Designing a minibinder against a CBS domain-containing protein

An arginine set among greasy neighbours is the most distinctive feature of this site: it offers a positive charge to an acidic partner and a long side chain for other residues to lie against. It belongs to a CBS domain-containing protein from Acetobacteraceae, the target here, and the binder is a minibinder of 67 residues.

Target sequence: MSTPLHSILAEKGWDVITVLDTDPLARVCETLARHGVGGAPVLDGAGRLVGLVSERKIVEAVALHPAGLGALVARDVMAANMPVATPDEDSLNTARRMTRTHCRHMPVVDNGRLVGLVSIGDLVKYRIEHAEHLAEELQNYVSNSGHASVKVSGI
Starting binder sequence: MPRYPTPEEERRILAEVLRNARRNPDYTPEEIEERERAFRAELAWLRKAGIRLPADEYYLLAARVFN

Structure prediction before any mutation:
Amino acid sequence: MSTPLHSILAEKGWDVITVLDTDPLARVCETLARHGVGGAPVLDGAGRLVGLVSERKIVEAVALHPAGLGALVARDVMAANMPVATPDEDSLNTARRMTRTHCRHMPVVDNGRLVGLVSIGDLVKYRIEHAEHLAEELQNYVSNSGHASVKVSGI
Amino acid sequence: MPRYPTPEEERRILAEVLRNARRNPDYTPEEIEERERAFRAELAWLRKAGIRLPADEYYLLAARVFN
């Protein structure tokens, strides 16, 4: 039932995909695409967490800058007041907070340090892989609706 | 074993996630209505299929649809 975020991070991996606040938006987009992630924490030159870029924030930037995106950097499009979680936070509470704060990603901070990032996808993946009954129900749902199967094996 | 909500708990969770969705400043009222219809259609699909969700899965489903 209760699953702390550190358990999800241990399985996902502790290497956080990040961008610098000075990174050009094109480089930010390349980083997100290359790593298959929908968002990344933004660090300043001192390594401090200063924001979060996400696919949604980038879409907002396109809408606000129709003449061109070439001069934008991560700081220009990031969310600076993003909610954060701790490694001990229960994943149910994290999912609930995501609905309340309208976010798809939550940086995980321990003693002032960025130690991870959890997404809706990470929470769903962990639940599927560790919830035998729920994984079976979701696999049946996906197969019956014509969506791609969810693989639960290590292959 | 995952904990499944009672019908009353389910109703409260669904009311909570819909209230949160309607407060989302990123969407127009029309966009929220579209997403709410999709959310309810997905719930109806799951109920027809006999699939029960634990509480955290309602929050995750809502976050996927509304966020």

That arginine is Arg127 of the target. Around it lie Leu92, Ala95, Ile120, Leu123 and Val124, while Arg56, His102, Cys103 and Arg104 form a more polar edge. In the starting design, the binder's third helix covered the greasy part with Tyr59, Leu60 and Ala63, and Asp56 and Glu57 both formed salt bridges with Arg127. The binder's C-terminal Asn67 reached the polar edge. All structures and outcomes described here are computed, and no experiment stands behind them.

The first mutant carried Glu42Ile/Glu57Gln. Glu42, on the binder's second helix, had no steady contact with the target, whereas Glu57, on the third, held its salt bridge with Arg127. The pair is predicted to be very harmful, and the starting design stayed the current lead. The model could not place the mutant reliably, so there are no new contacts to read. Glutamine has no charge to offer Arg127, which may have contributed, but the two replacements cannot be separated.

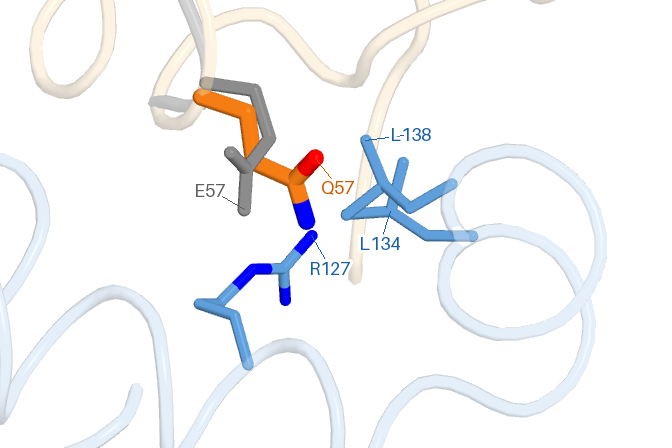
Close-up of Glu57Gln laid onto the earlier pose, with the old side chain in gray, the new one in orange and target residues Arg127, Leu134 and Leu138 in blue. Each close-up shows one of several predicted models, with close polar atoms joined by dashes; a bond that most other predictions lack is treated as absent in the text.

Next came Asn67Gln, at the binder's C-terminus. The asparagine side chain hydrogen-bonded to the backbone of the target's Met98 and Cys103 and lay against His102 and Cys103, while its own backbone bonded to Arg56. This replacement is predicted to diminish binding severely, so the lead was unchanged. No trustworthy placement emerged. Glutamine keeps the amide but is longer, and the extra length probably suits this spot poorly.

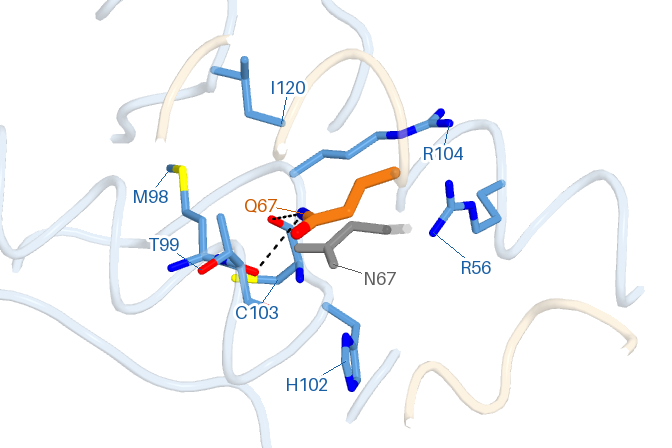
Close-up of Asn67Gln with target residues Arg56, Met98, Thr99, His102, Cys103, Arg104 and Ile120.

In the following mutant, Arg23Asn altered the end of the binder's first helix, where the arginine only grazed the target's His102. The replacement is predicted to be harmless, with no real change either way, and it was not carried forward. Asn23 made a backbone hydrogen bond to His102, and small contacts shifted elsewhere: Tyr59 left Thr99 while Leu60 gained Arg127. A side chain that contributed little was probably easy to exchange.

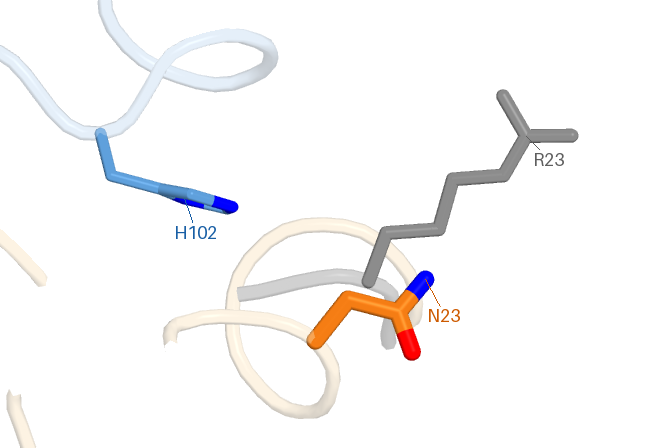
Close-up of Arg23Asn beside target residue His102.

Asp26Tyr changed a loop after the first helix. Asp26 sat near the target's Glu60, negative facing negative, and made no favourable contact. The mutant is predicted to boost binding, a plain gain, and it became the current lead. Tyr26 now rested against Arg56, and the binder shifted a little, with Tyr59 gaining a hydrogen bond to Arg96 and Asn67 reaching Ile120. Relief from the like charge, plus an aromatic surface for Arg56, is the likely reason.

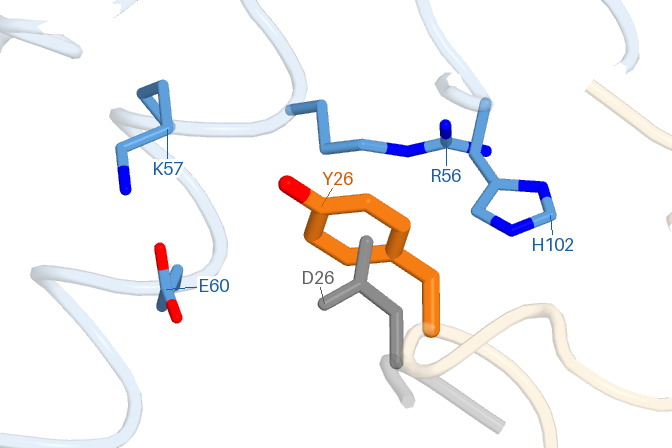
Close-up of Asp26Tyr with target residues Arg56, Lys57, Glu60 and His102.

With Tyr26 in place, Asn20Trp was introduced on the first helix. Asn20 hydrogen-bonded to Thr99 and touched both Thr99 and Arg100. A predicted loss followed, clear but not drastic, and the lead was kept. Trp20 covered Arg96, Thr99 and Arg100, and Val17, Tyr26 and Ile51 each picked up a contact, yet Glu16 no longer lay against Arg96. More contact did not mean a better prediction; the bulky ring may have crowded a place that suits a smaller residue.

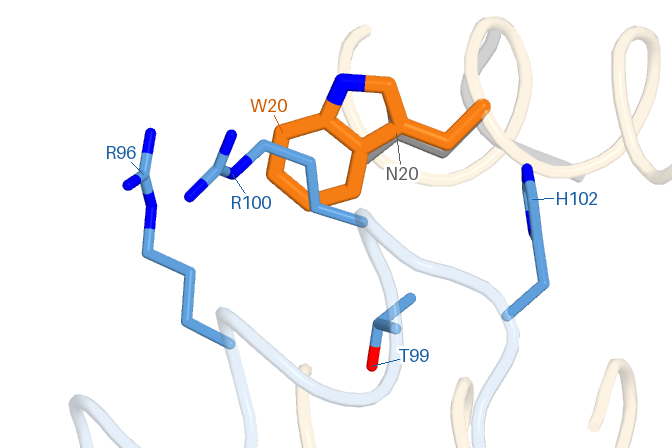
Close-up of Asn20Trp, with the old binder laid onto the new pose, and target residues Arg96, Thr99, Arg100 and His102.

Ala63Val tested the third helix where it runs close to the target, with Ala63 against Ile120. This replacement is predicted to be harmful, a plain loss, so Ala63 remained. Val63 still touched Ile120, but the binder moved: Tyr59 lost Leu92 and its hydrogen bond to Arg96, and Glu16 came away from Arg96. The added bulk probably pushed the helix off its preferred seat.

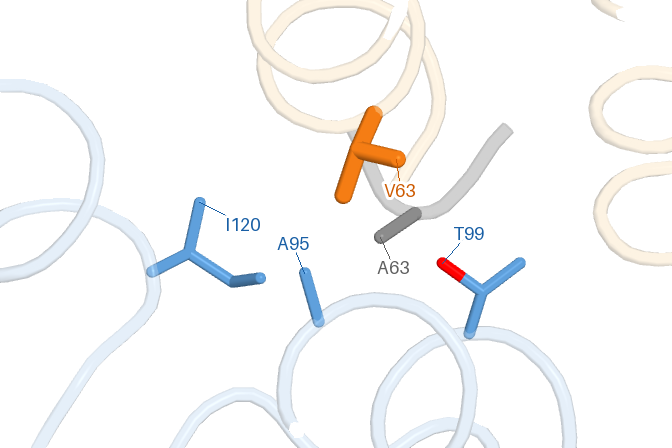
Close-up of Ala63Val with target residues Ala95, Thr99 and Ile120.

Another mutant combined Tyr27Glu/Asn67Asp. Tyr27, in the loop beside Tyr26, hydrogen-bonded to Arg56 and Arg104. In this lead the backbone of Asn67 also bonded to those two arginines, while its side chain still reached the backbone of Met98 and Cys103. The predicted loss was large, and neither replacement was kept. With no dependable placement, the contacts cannot explain why, nor which replacement did the damage. Negative charge near two arginines was evidently not enough to rescue the pair.

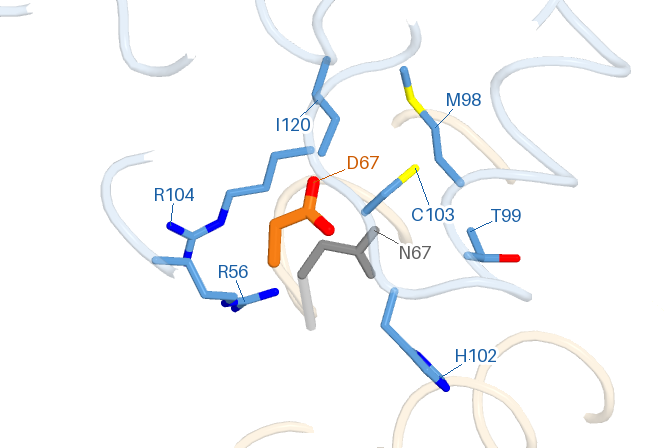
Close-up of Asn67Asp laid onto the earlier pose, with target residues Arg56, Met98, Thr99, His102, Cys103, Arg104 and Ile120.

Tyr26Glu/Asp56His came next. Tyr26 lay against Arg56, and Asp56, at the start of the third helix, paired its charge with Arg127 while touching Leu92. Together the replacements are predicted to diminish binding greatly, and the lead stood. Again the model gave no reliable position. Histidine cannot supply aspartate's negative charge to Arg127, a plausible part of the loss, though the change at Tyr26 may share the blame.

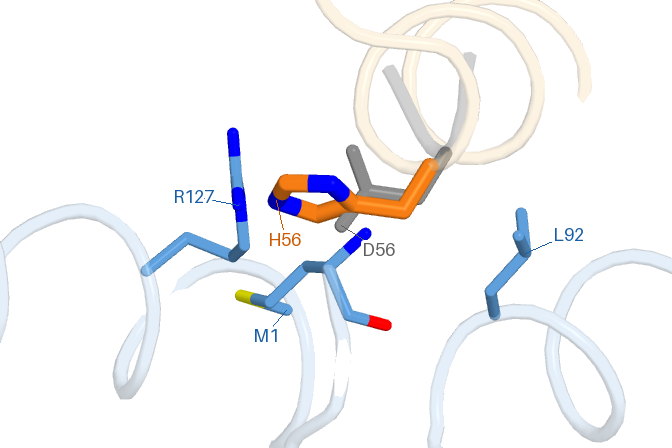
Close-up of Asp56His laid onto the earlier pose, with target residues Met1, Leu92 and Arg127.

Pro25Gly was a single replacement in the loop after the first helix, where the proline rested against His102. It is predicted to be very harmful, and Pro25 was retained. The mutant's position could not be modelled with confidence. Glycine removes the side chain that met His102 and makes the loop more flexible, and either effect could account for the loss.

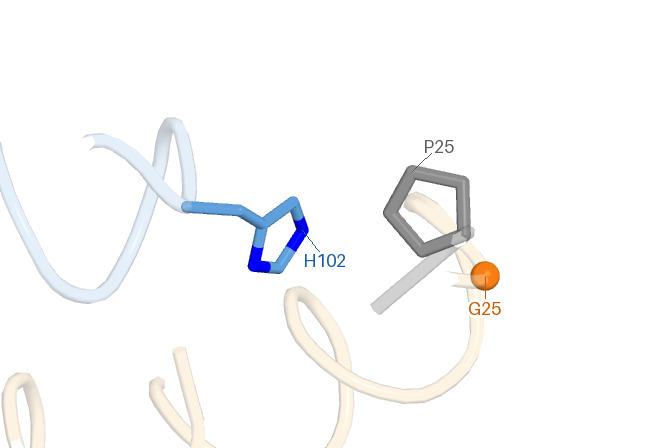
Close-up of Pro25Gly laid onto the earlier pose, beside target residue His102.

Tyr59Ser/Leu60Ala trimmed two neighbours at the centre of the third helix. Tyr59 covered Leu92, Ala95 and Arg96 and hydrogen-bonded to Arg96; Leu60 met Ala95, Leu123 and Arg127. A large predicted loss resulted, and the lead did not change. The binder adopted a different pose in which neither Ser59 nor Ala60 held steady contact. Two small side chains probably left too little greasy surface to anchor the helix, although their separate shares are unknown.

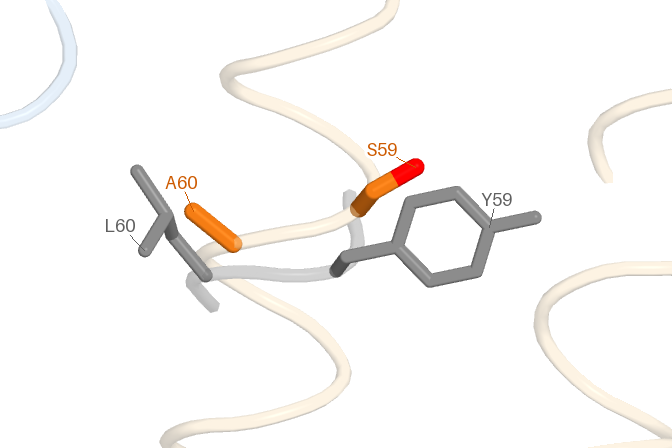
Close-up of Tyr59Ser/Leu60Ala, with the old binder laid onto the new pose and no target residue close enough to be drawn.

Tyr59Trp took the same position in the opposite direction, towards a larger ring, starting from the same tyrosine contacts. Here too binding is predicted to diminish, though more moderately, and Tyr59 stayed. Trp59 kept Ala95 and Arg96 and gained Thr99, but gave up Leu92 and the hydrogen bond to Arg96. Tyrosine's size seems the better match for this pocket.

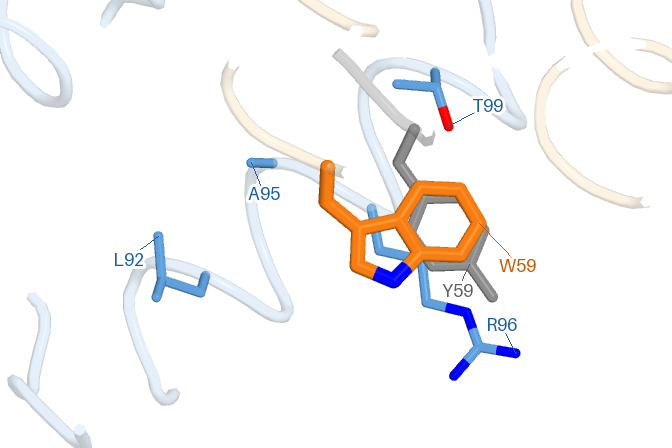
Close-up of Tyr59Trp with target residues Leu92, Ala95, Arg96 and Thr99.

The mutant Tyr26Leu/Asn67His replaced the aromatic residue against Arg56 and, at the C-terminus, the asparagine bonded to the backbone of Met98 and Cys103. It is predicted to be strongly harmful, leaving the lead as it was. No dependable pose was found, so the contacts offer no explanation. Leucine lacks tyrosine's aromatic ring and histidine is bulkier than asparagine, but the fault cannot be assigned to either.

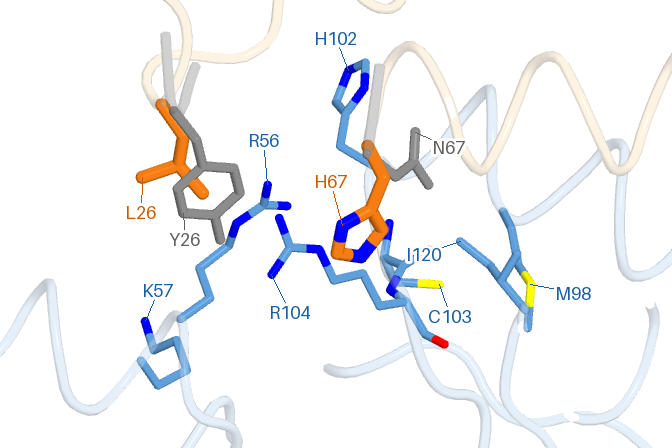
Close-up of Tyr26Leu/Asn67His laid onto the earlier pose, with target residues Arg56, Lys57, Met98, His102, Cys103, Arg104 and Ile120.

Asn67Gln was then tried again, now alongside Tyr26. The asparagine's contacts were those just described, together with His102 and Ile120. The predicted loss was again large, and Asn67 remained. As before, the model settled on no firm placement. The longer amide appears no more welcome in this background.

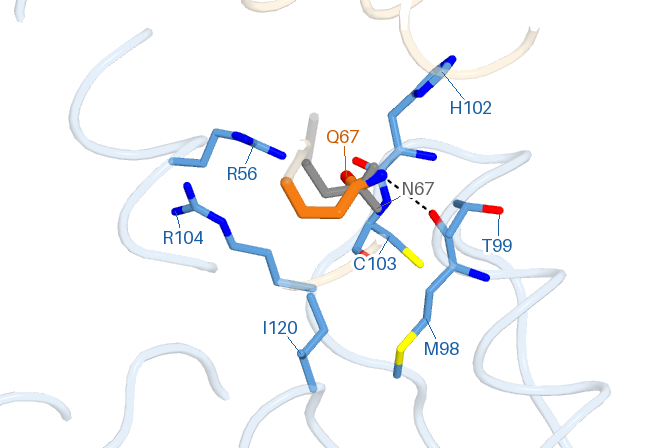
Close-up of Asn67Gln in the lead carrying Tyr26, with target residues Arg56, Met98, Thr99, His102, Cys103, Arg104 and Ile120.

Trp45Arg/Glu57Leu joined a second-helix residue without steady target contact to Glu57, which was still bridged to Arg127. The pair is predicted to be helpful, a plain gain, and both replacements entered the current lead. Arg45 made no steady contact, while Leu57 lay against Arg127. Asp56 also came to rest on Arg127, keeping its salt bridge, and Leu60 gained Val124. With Asp56 still supplying negative charge, a greasy neighbour may serve better than a second acid, but part of the gain could belong to Arg45.

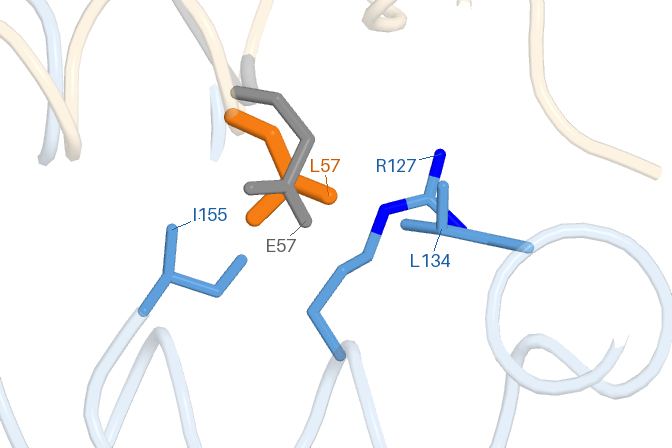
Close-up of Glu57Leu, with the old binder laid onto the new pose, and target residues Arg127, Leu134 and Ile155.

In this new lead, Asn67Gln was examined once more. Asn67 kept its backbone bonds to Arg56 and Arg104, its side-chain bonds to the backbone of Met98 and Cys103, and its contact with His102. The mutant is predicted to diminish binding, less drastically than before, and was set aside. This time the pose was readable: Gln67 retained everything except the bond to Met98. Losing that polar contact without gaining greasy cover is a likely reason.

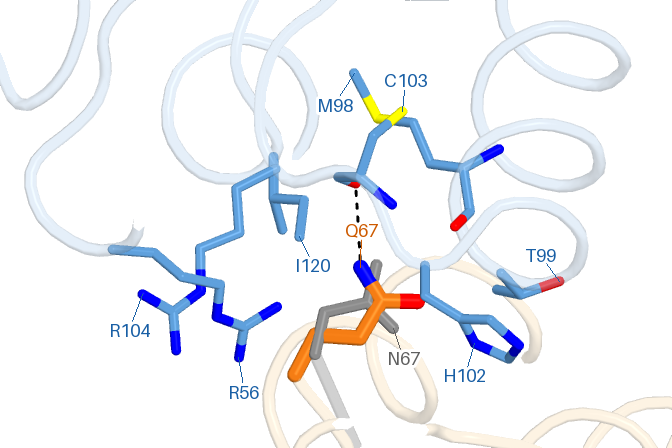
Close-up of Asn67Gln in the lead carrying Arg45 and Leu57, with target residues Arg56, Met98, Thr99, His102, Cys103, Arg104 and Ile120.

Asn67Leu put a greasy side chain at the same spot, giving up both of asparagine's side-chain hydrogen bonds. A large gain is predicted, and Leu67 was carried forward in the current lead. The backbone bonds to Arg56 and Arg104 survived, and the leucine spread over Met98, Thr99, His102, Cys103 and Ile120. Nearby, Leu57 reached Ile128 and Tyr59 bonded to Thr99. Filling this largely greasy patch probably outweighed the lost polar contacts.

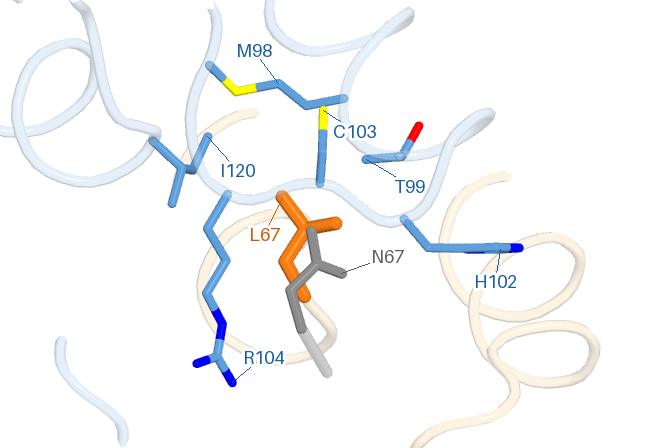
Close-up of Asn67Leu with target residues Met98, Thr99, His102, Cys103, Arg104 and Ile120.

Glu42Arg/Leu67Arg followed. Glu42 now hydrogen-bonded to the target's Tyr141, and Leu67 covered the patch just described. The pair is predicted to be severely harmful, so both original residues stayed. Arg42 found no steady contact; Arg67 kept only its backbone bonds, and Tyr27 lost its bonds to Arg56 and Arg104. A positive side chain close to the target's arginines is a plausible problem, though the loss of Glu42 may also have counted.

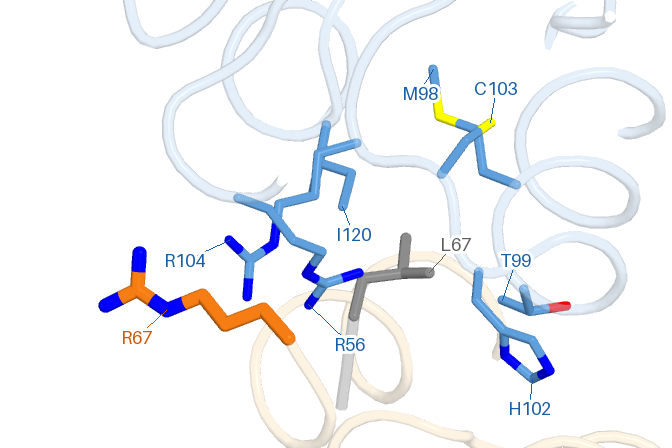
Close-up of Leu67Arg with target residues Arg56, Met98, Thr99, His102, Cys103, Arg104 and Ile120.

Ala38Val altered a second-helix residue that had no steady contact with the target. It is predicted to make essentially no difference, and it was not adopted. Val38 made no steady contact either, which fits the neutral result.

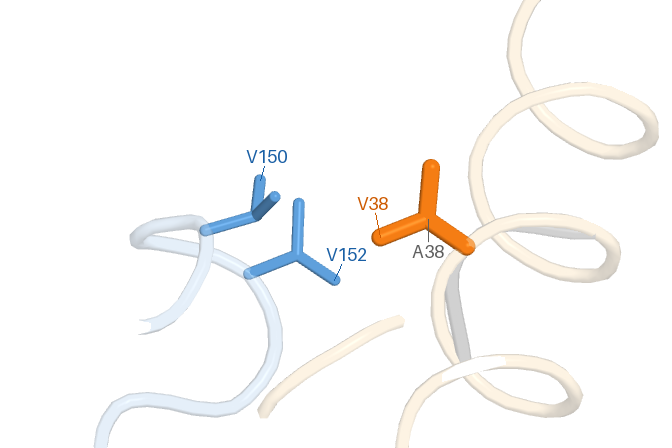
Close-up of Ala38Val with target residues Val150 and Val152.

The best design overall was therefore the lead carrying Asp26Tyr/Trp45Arg/Glu57Leu/Asn67Leu, predicted to bind far better than the starting design.

Final binder sequence: MPRYPTPEEERRILAEVLRNARRNPYYTPEEIEERERAFRAELARLRKAGIRLPADLYYLLAARVFL

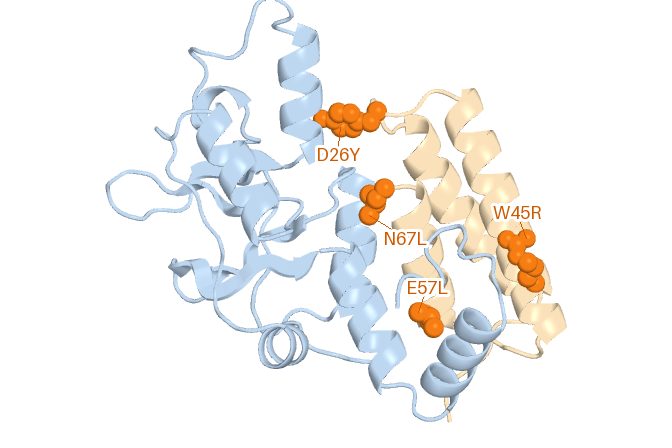
The whole final complex, with the target in pale blue, the binder in pale orange and the side chains that differ from the start shown as orange spheres.

The predictions favor a binder whose third helix lies snugly on the target's greasy surface. Position 59 wants a tyrosine: tryptophan alone was worse, and serine failed alongside Leu60Ala. Position 60 suits leucine, although its trimming was never tested alone. Position 63 should stay as small as alanine, since even valine cost something. Near Arg127, an acid at 56 paired with leucine at 57 is the favored arrangement, with the caveat that both positions were changed only in combination with others.

At the polar edge, position 26 favors tyrosine over aspartate, and Tyr27 is worth keeping for its bonds to Arg56 and Arg104. Pro25 should be left alone, and position 20 prefers asparagine to tryptophan. The C-terminal position 67 carries the clearest lesson: leucine was far better than asparagine, while glutamine fell short of asparagine in every background tried. Aspartate, histidine and arginine also appeared there only in losing pairs. The things to avoid are extra bulk where the helices sit close, acid facing Glu60, and a greasy patch left uncovered.